# Reshaping a nanobody against a bacterial DUF6429 protein

The target, a bacterial DUF6429 domain-containing protein or one domain of it: MDKIKDEDSVQISNAKIDAKDALEELTLMLLYLTRFYFDNYCKKENIFSSWKSYDFDTLNKLDDADFIIQSRRSYKIKSVTLTDSGVEKARELLAKYGIEEKTQS

The starting binder, a 119-residue nanobody: QVKLQESGGGLVQPGESLTLSCAVSVRDFKYYELGWYRQAPGKQREMVASILPHGYTDYLDSVKGRFTVSRDNTKNTVKLQMNSLKPEDTAIYYCNAYLSHGRKEYDYWGQGTQVTVSS

A model of the two together, with the target as the first chain:
């Protein structure tokens, strides 16, 4: 592959995913990896939350895909809820990228 | 069919307490934002208290410290404990359940229950 003379551009001849799709996958994995339970009730009910410090358009796409739930007062509420499908997809993505969650016995 | 049924309203003296309860017949109740709104005659409906799936609560400033919202996901209920009631709290109180999931929006309202605090 010849290098492009544009100094701001790098091309990868064997790319598997474009940057926009990667942003969505990486963001979902970040939400999952930083997930928490607010209290023992949420833990008992398996309600995962995560802080939203990411691009709004990306979060909206994850919401559209049913991976997260956002509050109607999203301008005020700093967290999102992970759905069961969001958790499942995140675990699939972790495996795809070779990221191992810590396993305790 | 979704139903929200409020109960616990009534006529009370200033300084007394009431507990409002709302039974919410939805699937996946634990994911709903729940809340209580009120409307006095001639006024716009206003949020009184809300509770998110993870238990975060928010209150109208004038009721903070007197009112407490809570939820029970096993009974599909949301409650409003109203202490130190004032004549200004007189209104119809409405239960609300809200969920935006994917491209679908679910926004359900009860018929309301009257709370009257005598002056």
């Amino acid at each position: 592959m010849d290098k492009i003379k544009d100094e701001d551009s790098v091309q990868i001849s064997n790319a598997k995913i474009d940057a926009k799709d990667a942003l969505e996958e990486l963001t979902l994995m970040l939400l999952y990896l930083t997930r928490f339970y607010f209290d023992n009730y949420c833990k008992k009910e398996n309600i995962f939350s995560s802080w939203k410090s990411y691009d709004f358009d990306t979060l909206n796409k994850l919401d559209d895909a049913d991976f997260i739930i956002q509050s109607r007062r999203s301008y005020k509420i700093k967290s999102v809820t992970l759905t069961d499908s969001g958790v499942e997809k995140a675990r699939e993505l972790l495996a795809k990228y070779g990221i191992e969650e810590k396993t305790q016995s | 069919q979704v139903k929200l049924q409020e109960s616990g309203g009534g006529l009370v003296q200033p300084g007394e307490s009431l507990t409002l309860s709302c039974a919410v017949s939805v699937r996946d109740f634990k994911y709903y934002e729940l809340g209580w709104y009120r409307q006095a005659p001639g006024k716009q409906r206003e949020m009184v208290a809300s509770i998110l799936p993870h238990g975060y609560t928010d209150y109208l400033d004038s009721v903070k410290g007197r009112f407490t919202v809570s939820r029970d996901n096993t009974k599909n209920t949301v409650k409003l404990q109203m202490n130190s009631l004032k004549p200004e709290d007189t209104a119809i109180y409405y239960c609300n359940a809200y969920l935006s999931h994917g491209r679908k929006e679910y926004d359900y309202w009860g018929q309301g229950t009257q709370v009257t605090v005598s002056s």

The site combined target loops around Ile47 and from Asp66 to Ile77 with neighboring helices and strands. It offered greasy side chains such as Phe38 and Ile69, the acidic Asp63 and Asp64, and the basic Arg72 and Arg73. Numbering is sequential along each chain, rather than by an antibody scheme.

All the structures and binding outcomes here were computational predictions, and none was measured experimentally. Each step made one replacement in the best binder so far, called the reference.

## Step 1: Tyr98Thr

We begin in the binder's CDR3, where Tyr98, which lay against the target's Arg72, became threonine. The design ranked worse and was set aside. No reliable pose emerged, perhaps because threonine was too short to reach the arginine.

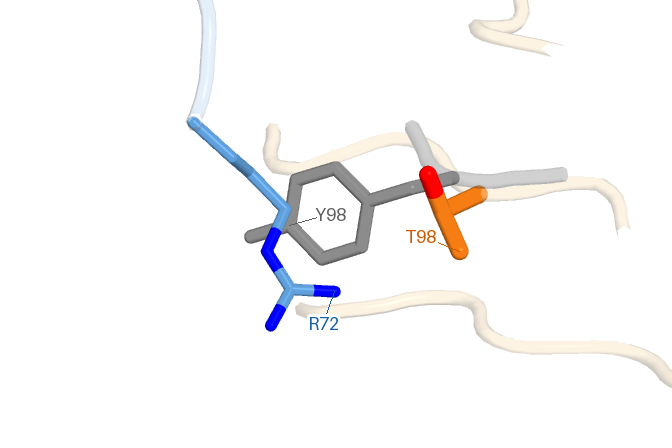
Tyr98Thr beside the target's Arg72, with the old side chain gray, the new one orange and target residues blue. Each close-up shows one of several predicted models, with close polar atoms joined by dashes; a bond that most other predictions lack is treated as absent in the text.

## Step 2: Lys30Tyr

In CDR1, Lys30 touched the target's Ile47 and hydrogen-bonded to the backbone of Glu45. With tyrosine there, the design outperformed the reference in silico and replaced it. The ring settled against the target's Tyr41, Cys42 and Ile47. Covering that largely nonpolar patch probably outweighed the lost hydrogen bond.

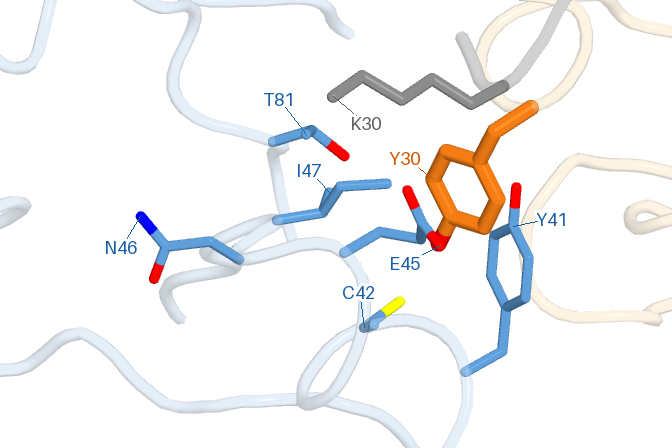
Lys30Tyr with the target's Tyr41, Cys42, Glu45 and Ile47.

## Step 3: Tyr98Gln

The binder's Tyr98, now only grazing the target's Arg72, was replaced by glutamine. The ranking hardly moved, so tyrosine stayed. Glutamine hydrogen-bonded to Arg72, suggesting that a long, neutral side chain could substitute for a lightly engaged ring.

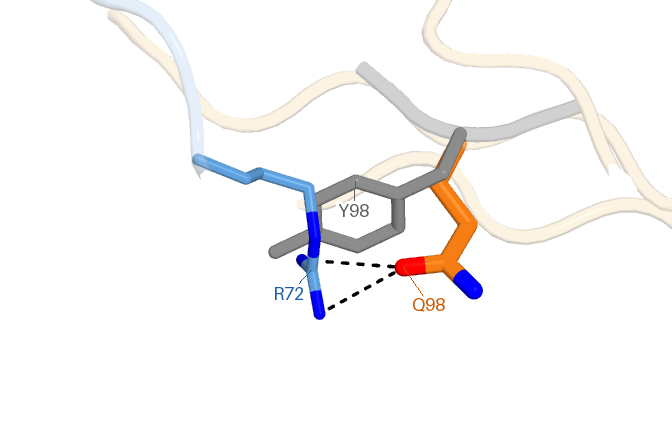
Tyr98Gln beside the target's Arg72.

## Step 4: Ser100Gly

Ser100 in CDR3 brushed the target's Asp63 and Arg72. Changing it to glycine left predicted affinity about level, and serine was retained. Glycine made only a faint contact with the target's Ile69; apparently the hydroxyl had contributed little.

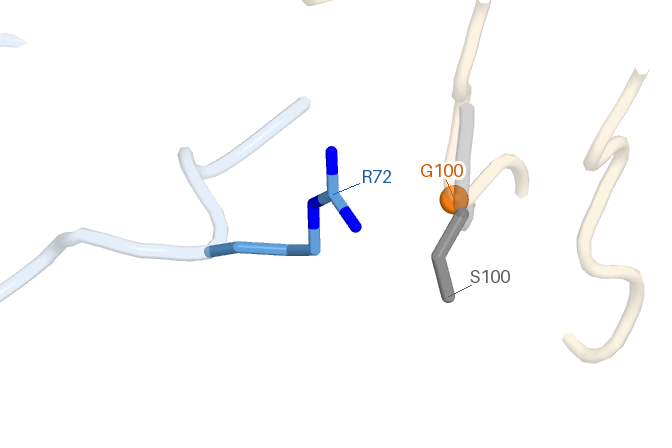
Ser100Gly near the target's Arg72.

## Step 5: Tyr56Trp

In CDR2, Tyr56 rested on the target's Ile77. Tryptophan in its place ranked about the same and was not kept. The larger ring reached the target's Lys76 as well, but that extra surface seemed to be worth little.

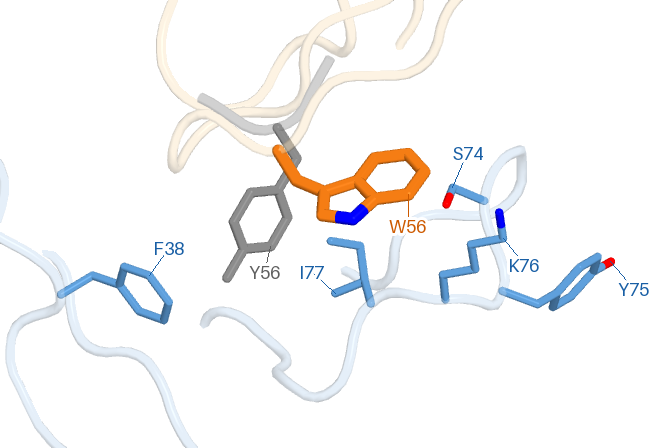
Tyr56Trp with the target's Lys76 and Ile77.

## Step 6: His54Glu

Nearby, the binder's His54 leaned on the target's Phe38 and hydrogen-bonded to Ser79. Glutamate raised predicted affinity and was carried forward. It preserved both contacts and added a hydrogen bond to the target's Lys78 backbone, while the binder's His101 gained bonds to the target's Asp63 and Ile68 backbone. A flexible hydrogen-bond acceptor may have suited this spot, although the distant changes could also have helped.

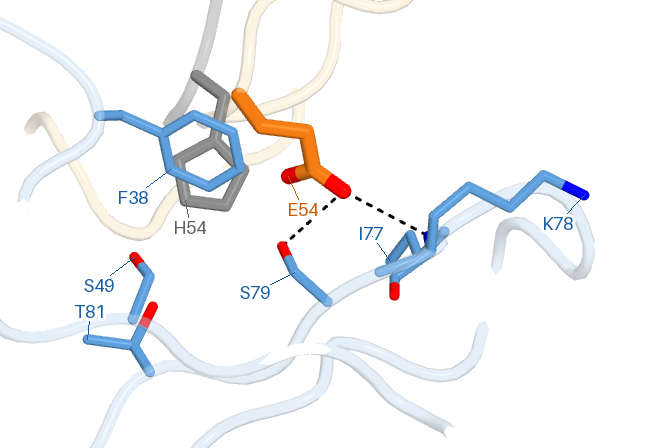
His54Glu with the target's Phe38, Lys78 and Ser79.

## Step 7: Gly102His

Gly102 in CDR3, which hydrogen-bonded through its backbone to the target's Asp63, became histidine. The two designs were roughly tied in silico, and glycine remained. Histidine kept that link, bonded to the target's Asp64 backbone and touched Ala65 and Asp66. The contacts did not explain the absence of a gain.

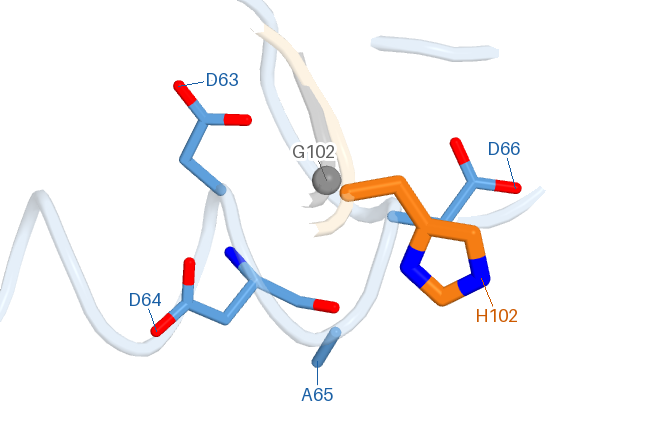
Gly102His along the target's Asp63 to Asp66.

## Step 8: Tyr98Glu

The binder's Tyr98 by now lay against the target's Arg73. Exchanged for glutamate, it gave a design that underperformed in silico and was dropped. Glutamate found no stable partner, and the binder's Glu33 and Asn96 lost their salt bridge and hydrogen bond to Arg73. The ring may have helped hold that arginine in position.

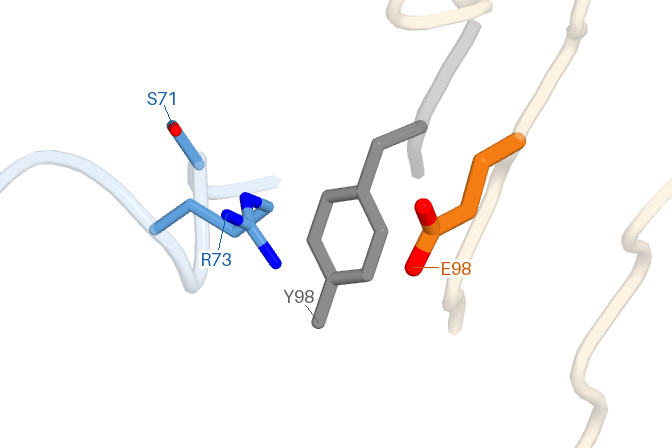
Tyr98Glu with the target's Ser71 and Arg73.

## Step 9: Leu52Tyr

Leu52 in CDR2 contacted the target's Ser74 and Ile77. The tyrosine version ranked better and became the reference. Its partners were unchanged, but the binder's Glu33 now touched the target's Ser71, and the binder's Tyr56 met Ile77. A broader side chain plausibly fitted this loop more snugly, even though the binder's Asp58 and His101 lost polar contacts.

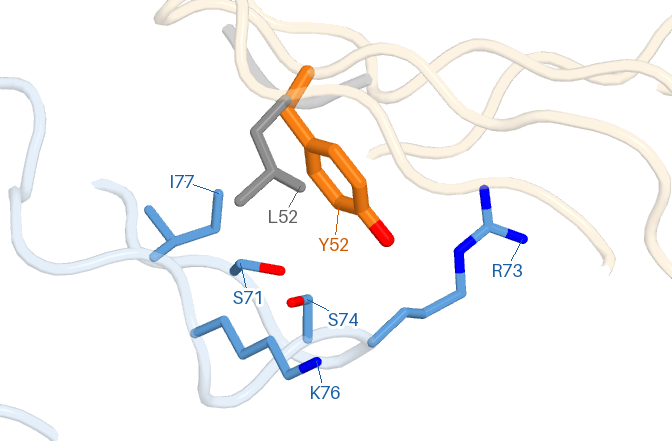
Leu52Tyr with the target's Ser71, Ser74 and Ile77.

## Step 10: Tyr98Glu

On this reference, the binder's Tyr98 still rested on the target's Arg73, and glutamate was tried again. Predicted affinity was lower, so tyrosine stayed. This time glutamate did touch Arg73 and form a salt bridge. Stripping water from a charged group is costly, and the ion pair may not have repaid that cost.

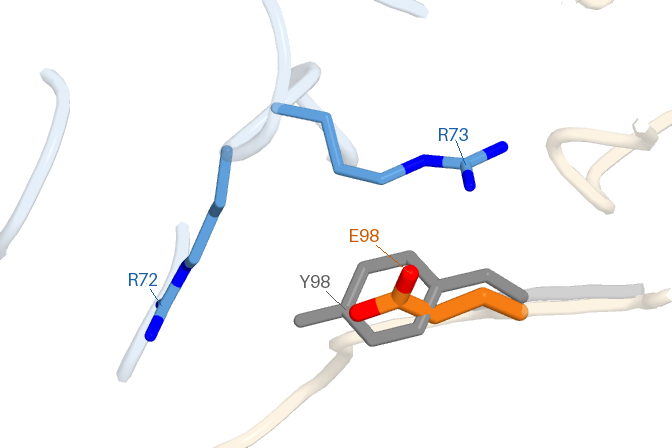
Tyr98Glu with the target's Arg72 and Arg73.

## Step 11: Tyr30Ile

Back in CDR1, Tyr30 covered the target's Tyr41, Cys42 and Ile47. Isoleucine there ranked far worse and was discarded. The complex had no dependable pose. Hydrophobicity alone seemed insufficient; a short, branched side chain probably could not span the patch.

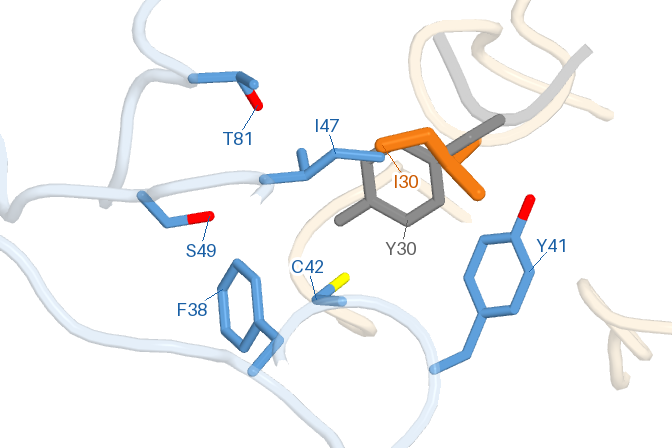
Tyr30Ile with the target's Tyr41, Cys42 and Ile47.

## Step 12: Tyr31Gln

Next door, the binder's Tyr31 sat against the target's Ile47, Ile69 and Thr81. Its replacement by glutamine lowered predicted affinity and was not adopted. Glutamine kept the latter two contacts and hydrogen-bonded to Thr81, but lost Ile47. An amide was likely a poorer cover for isoleucines than a ring.

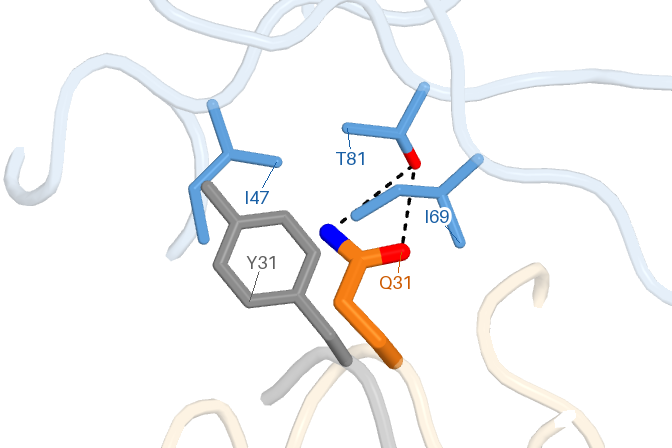
Tyr31Gln with the target's Ile47, Ile69 and Thr81.

## Step 13: Glu54Asn

The binder's Glu54 touched the target's Phe38 and Ile77 and hydrogen-bonded to Ser79. Asparagine performed much the same in silico, leaving the reference unchanged. It lost Ile77 but held Phe38 and Ser79, suggesting that a charge was dispensable while the hydrogen bond survived.

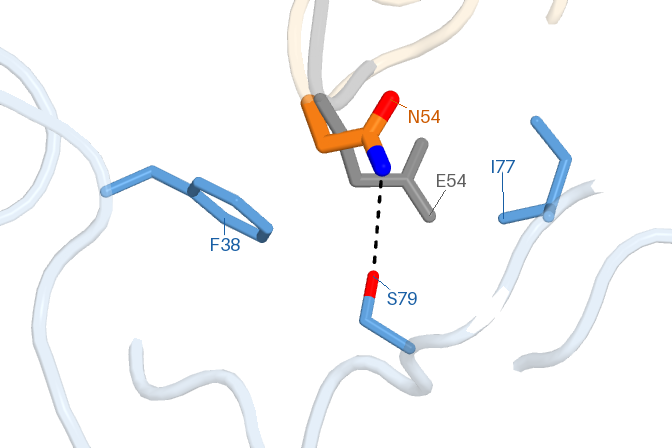
Glu54Asn with the target's Phe38, Ile77 and Ser79.

## Step 14: Gly102His

The binder's Gly102, joined backbone to backbone with the target's Asp63, was again changed to histidine. Now the design outperformed the reference in silico, and the replacement was kept. Histidine bonded to the target's Asp63 and Asp64 backbone and lay against Asp66, much as before. Elsewhere, the binder's Glu33 traded a hydrogen bond with the target's Ser71 for bonds to the Arg72 and Arg73 backbone. Only Leu52Tyr separated this design from that of step 7, so the benefit may have depended on that tyrosine.

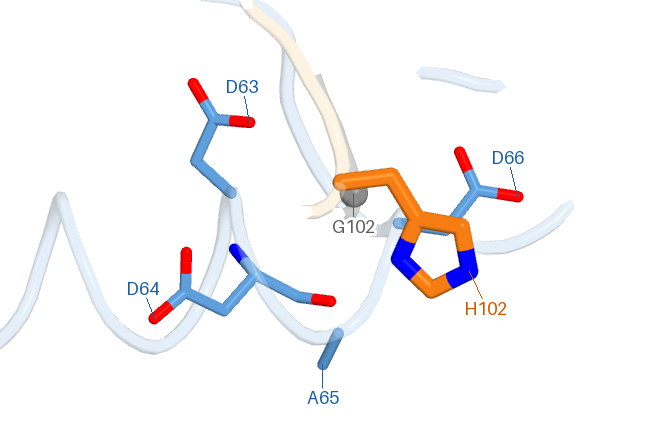
Gly102His beside the target's Asp63, Asp64 and Asp66.

## Step 15: Tyr52Gly

The binder's Tyr52 now contacted the target's Ser71, Arg73, Ser74 and Ile77, and hydrogen-bonded to the Arg73 backbone. Cutting it back to glycine gave a worse ranking, and tyrosine was retained. Only a slight touch on Ile77 remained, and the binder's Glu33 lost its salt bridge to Arg73. New polar contacts elsewhere apparently could not make up for the missing bulk.

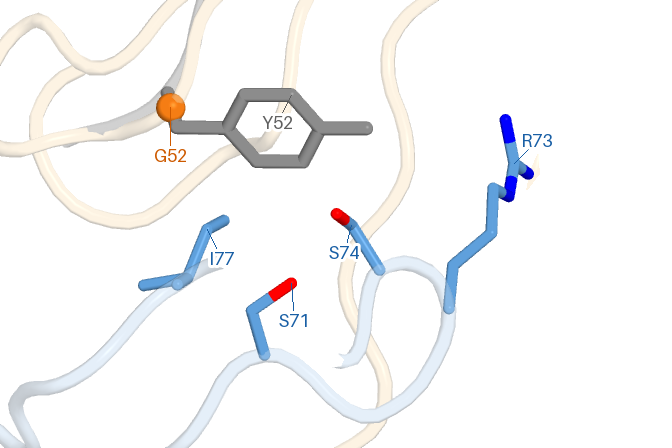
Tyr52Gly with the target's Ser71, Arg73, Ser74 and Ile77.

## Step 16: Glu54Asn

The binder's Glu54, still against the target's Phe38 and Ile77, now hydrogen-bonded to Ser71. Asparagine was tested again; it underperformed in silico and was set aside. Only the Phe38 contact survived, and the binder's Tyr52 lost its hold on the target's Arg73. Unlike in step 13, the shorter side chain found no serine partner, which may explain the difference.

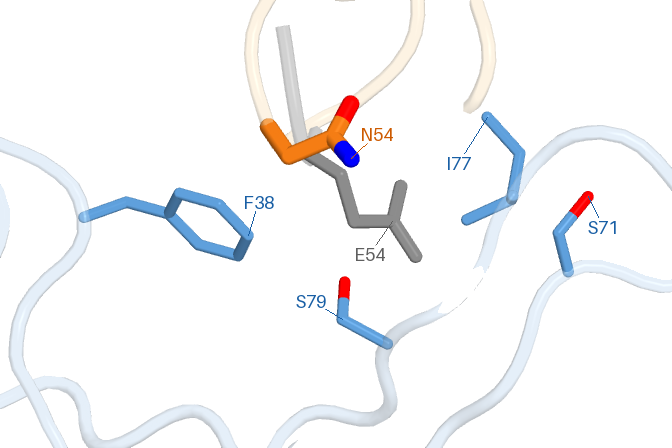
Glu54Asn with the target's Phe38, Ser71, Ile77 and Ser79.

## Step 17: Tyr30Gln

Glutamine next replaced the binder's Tyr30, on the target's Tyr41, Cys42 and Ile47. Predicted affinity fell sharply, and the reference stood. As with isoleucine, no trustworthy pose was found, which pointed to the ring's broad, flat face as the useful feature.

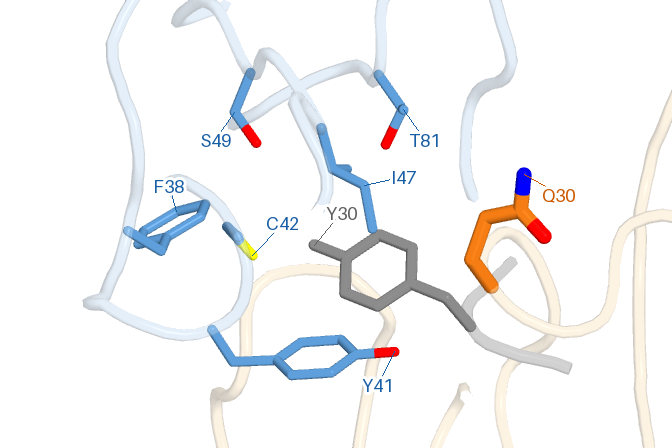
Tyr30Gln with the target's Tyr41, Cys42 and Ile47.

## Step 18: Glu54Trp

The binder's Glu54, touching the target's Phe38 and Ile77 and bonded to Ser71, became tryptophan. This design ranked far below the reference and was dropped. Tryptophan kept both nonpolar contacts but lost the hydrogen bond, and the binder's Glu33 lost its bonds to the target's Arg72 and Arg73 backbone. The bulky ring may have disturbed that polar network.

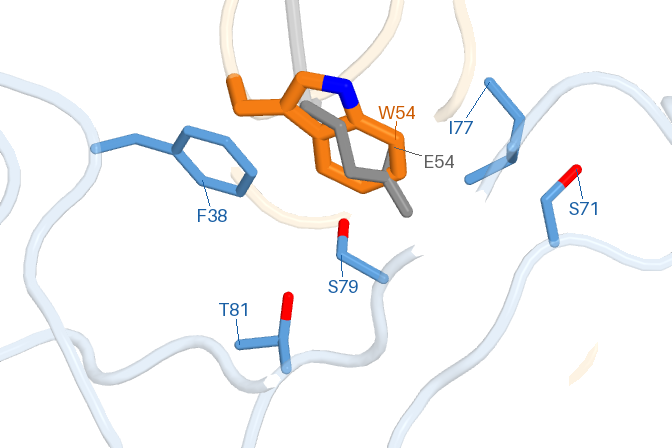
Glu54Trp with the target's Phe38, Ser71 and Ile77.

## Step 19: Ser100Ile

Ser100 in CDR3, by now resting on the target's Arg72, was changed to isoleucine. Predicted affinity was much lower, so serine stayed. Isoleucine still touched Arg72, but the binder's His101 lost its hydrogen bonds to the target's Asp63 and Ile68 backbone. Since glycine had been tolerated, branched bulk probably distorted the loop.

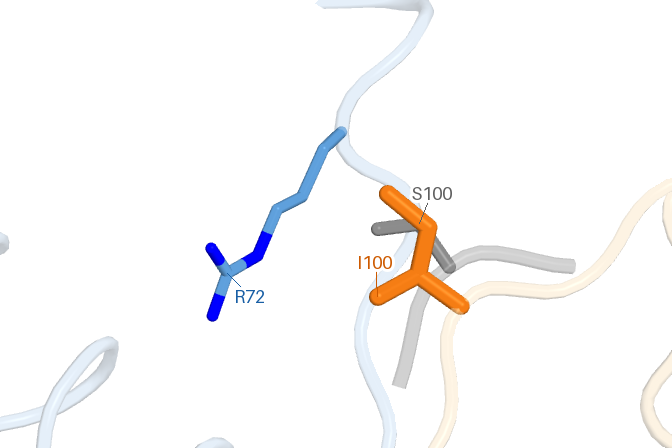
Ser100Ile beside the target's Arg72.

## The resulting design

The best design came from step 14 and carried Lys30Tyr, Leu52Tyr, His54Glu and Gly102His. It ranked far better than the start, with a confidently predicted interface.

Its sequence: QVKLQESGGGLVQPGESLTLSCAVSVRDFYYYELGWYRQAPGKQREMVASIYPEGYTDYLDSVKGRFTVSRDNTKNTVKLQMNSLKPEDTAIYYCNAYLSHHRKEYDYWGQGTQVTVSS

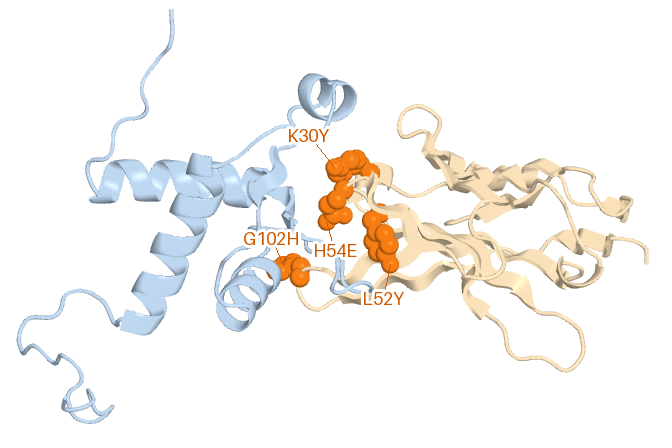
The whole final complex, with the target pale blue, the binder pale orange and side chains that differ from the start as orange spheres.

## What this target wants from a binder

The predictions favored tyrosines at binder positions 30 and 31, covering the target's nonpolar surface from Tyr41 and Cys42 across Ile47 to Ile69. They favored another at 52, against the target's Ser71 to Ile77 loop. Binder position 54 did best with a slender hydrogen-bond acceptor, most consistently glutamate, able to reach a target serine.

The target's Arg73 was held by the binder's Glu33, Asn96 and Tyr98; of these only 98 was varied, and it preferred a long, neutral side chain. Binder position 100 needed to stay small. The binder's His101, His102 and Arg103 faced the target's acidic stretch from Asp63 to Asp66, although histidine at 102 helped only once Tyr52 was present.

The models argued against giving up the rings at binder positions 30, 31 and 52, against threonine or glutamate at 98, and against large hydrophobic groups at 54 or 100. An added salt bridge or hydrogen bond was not enough by itself to raise predicted affinity, particularly when it cost a well-placed ring.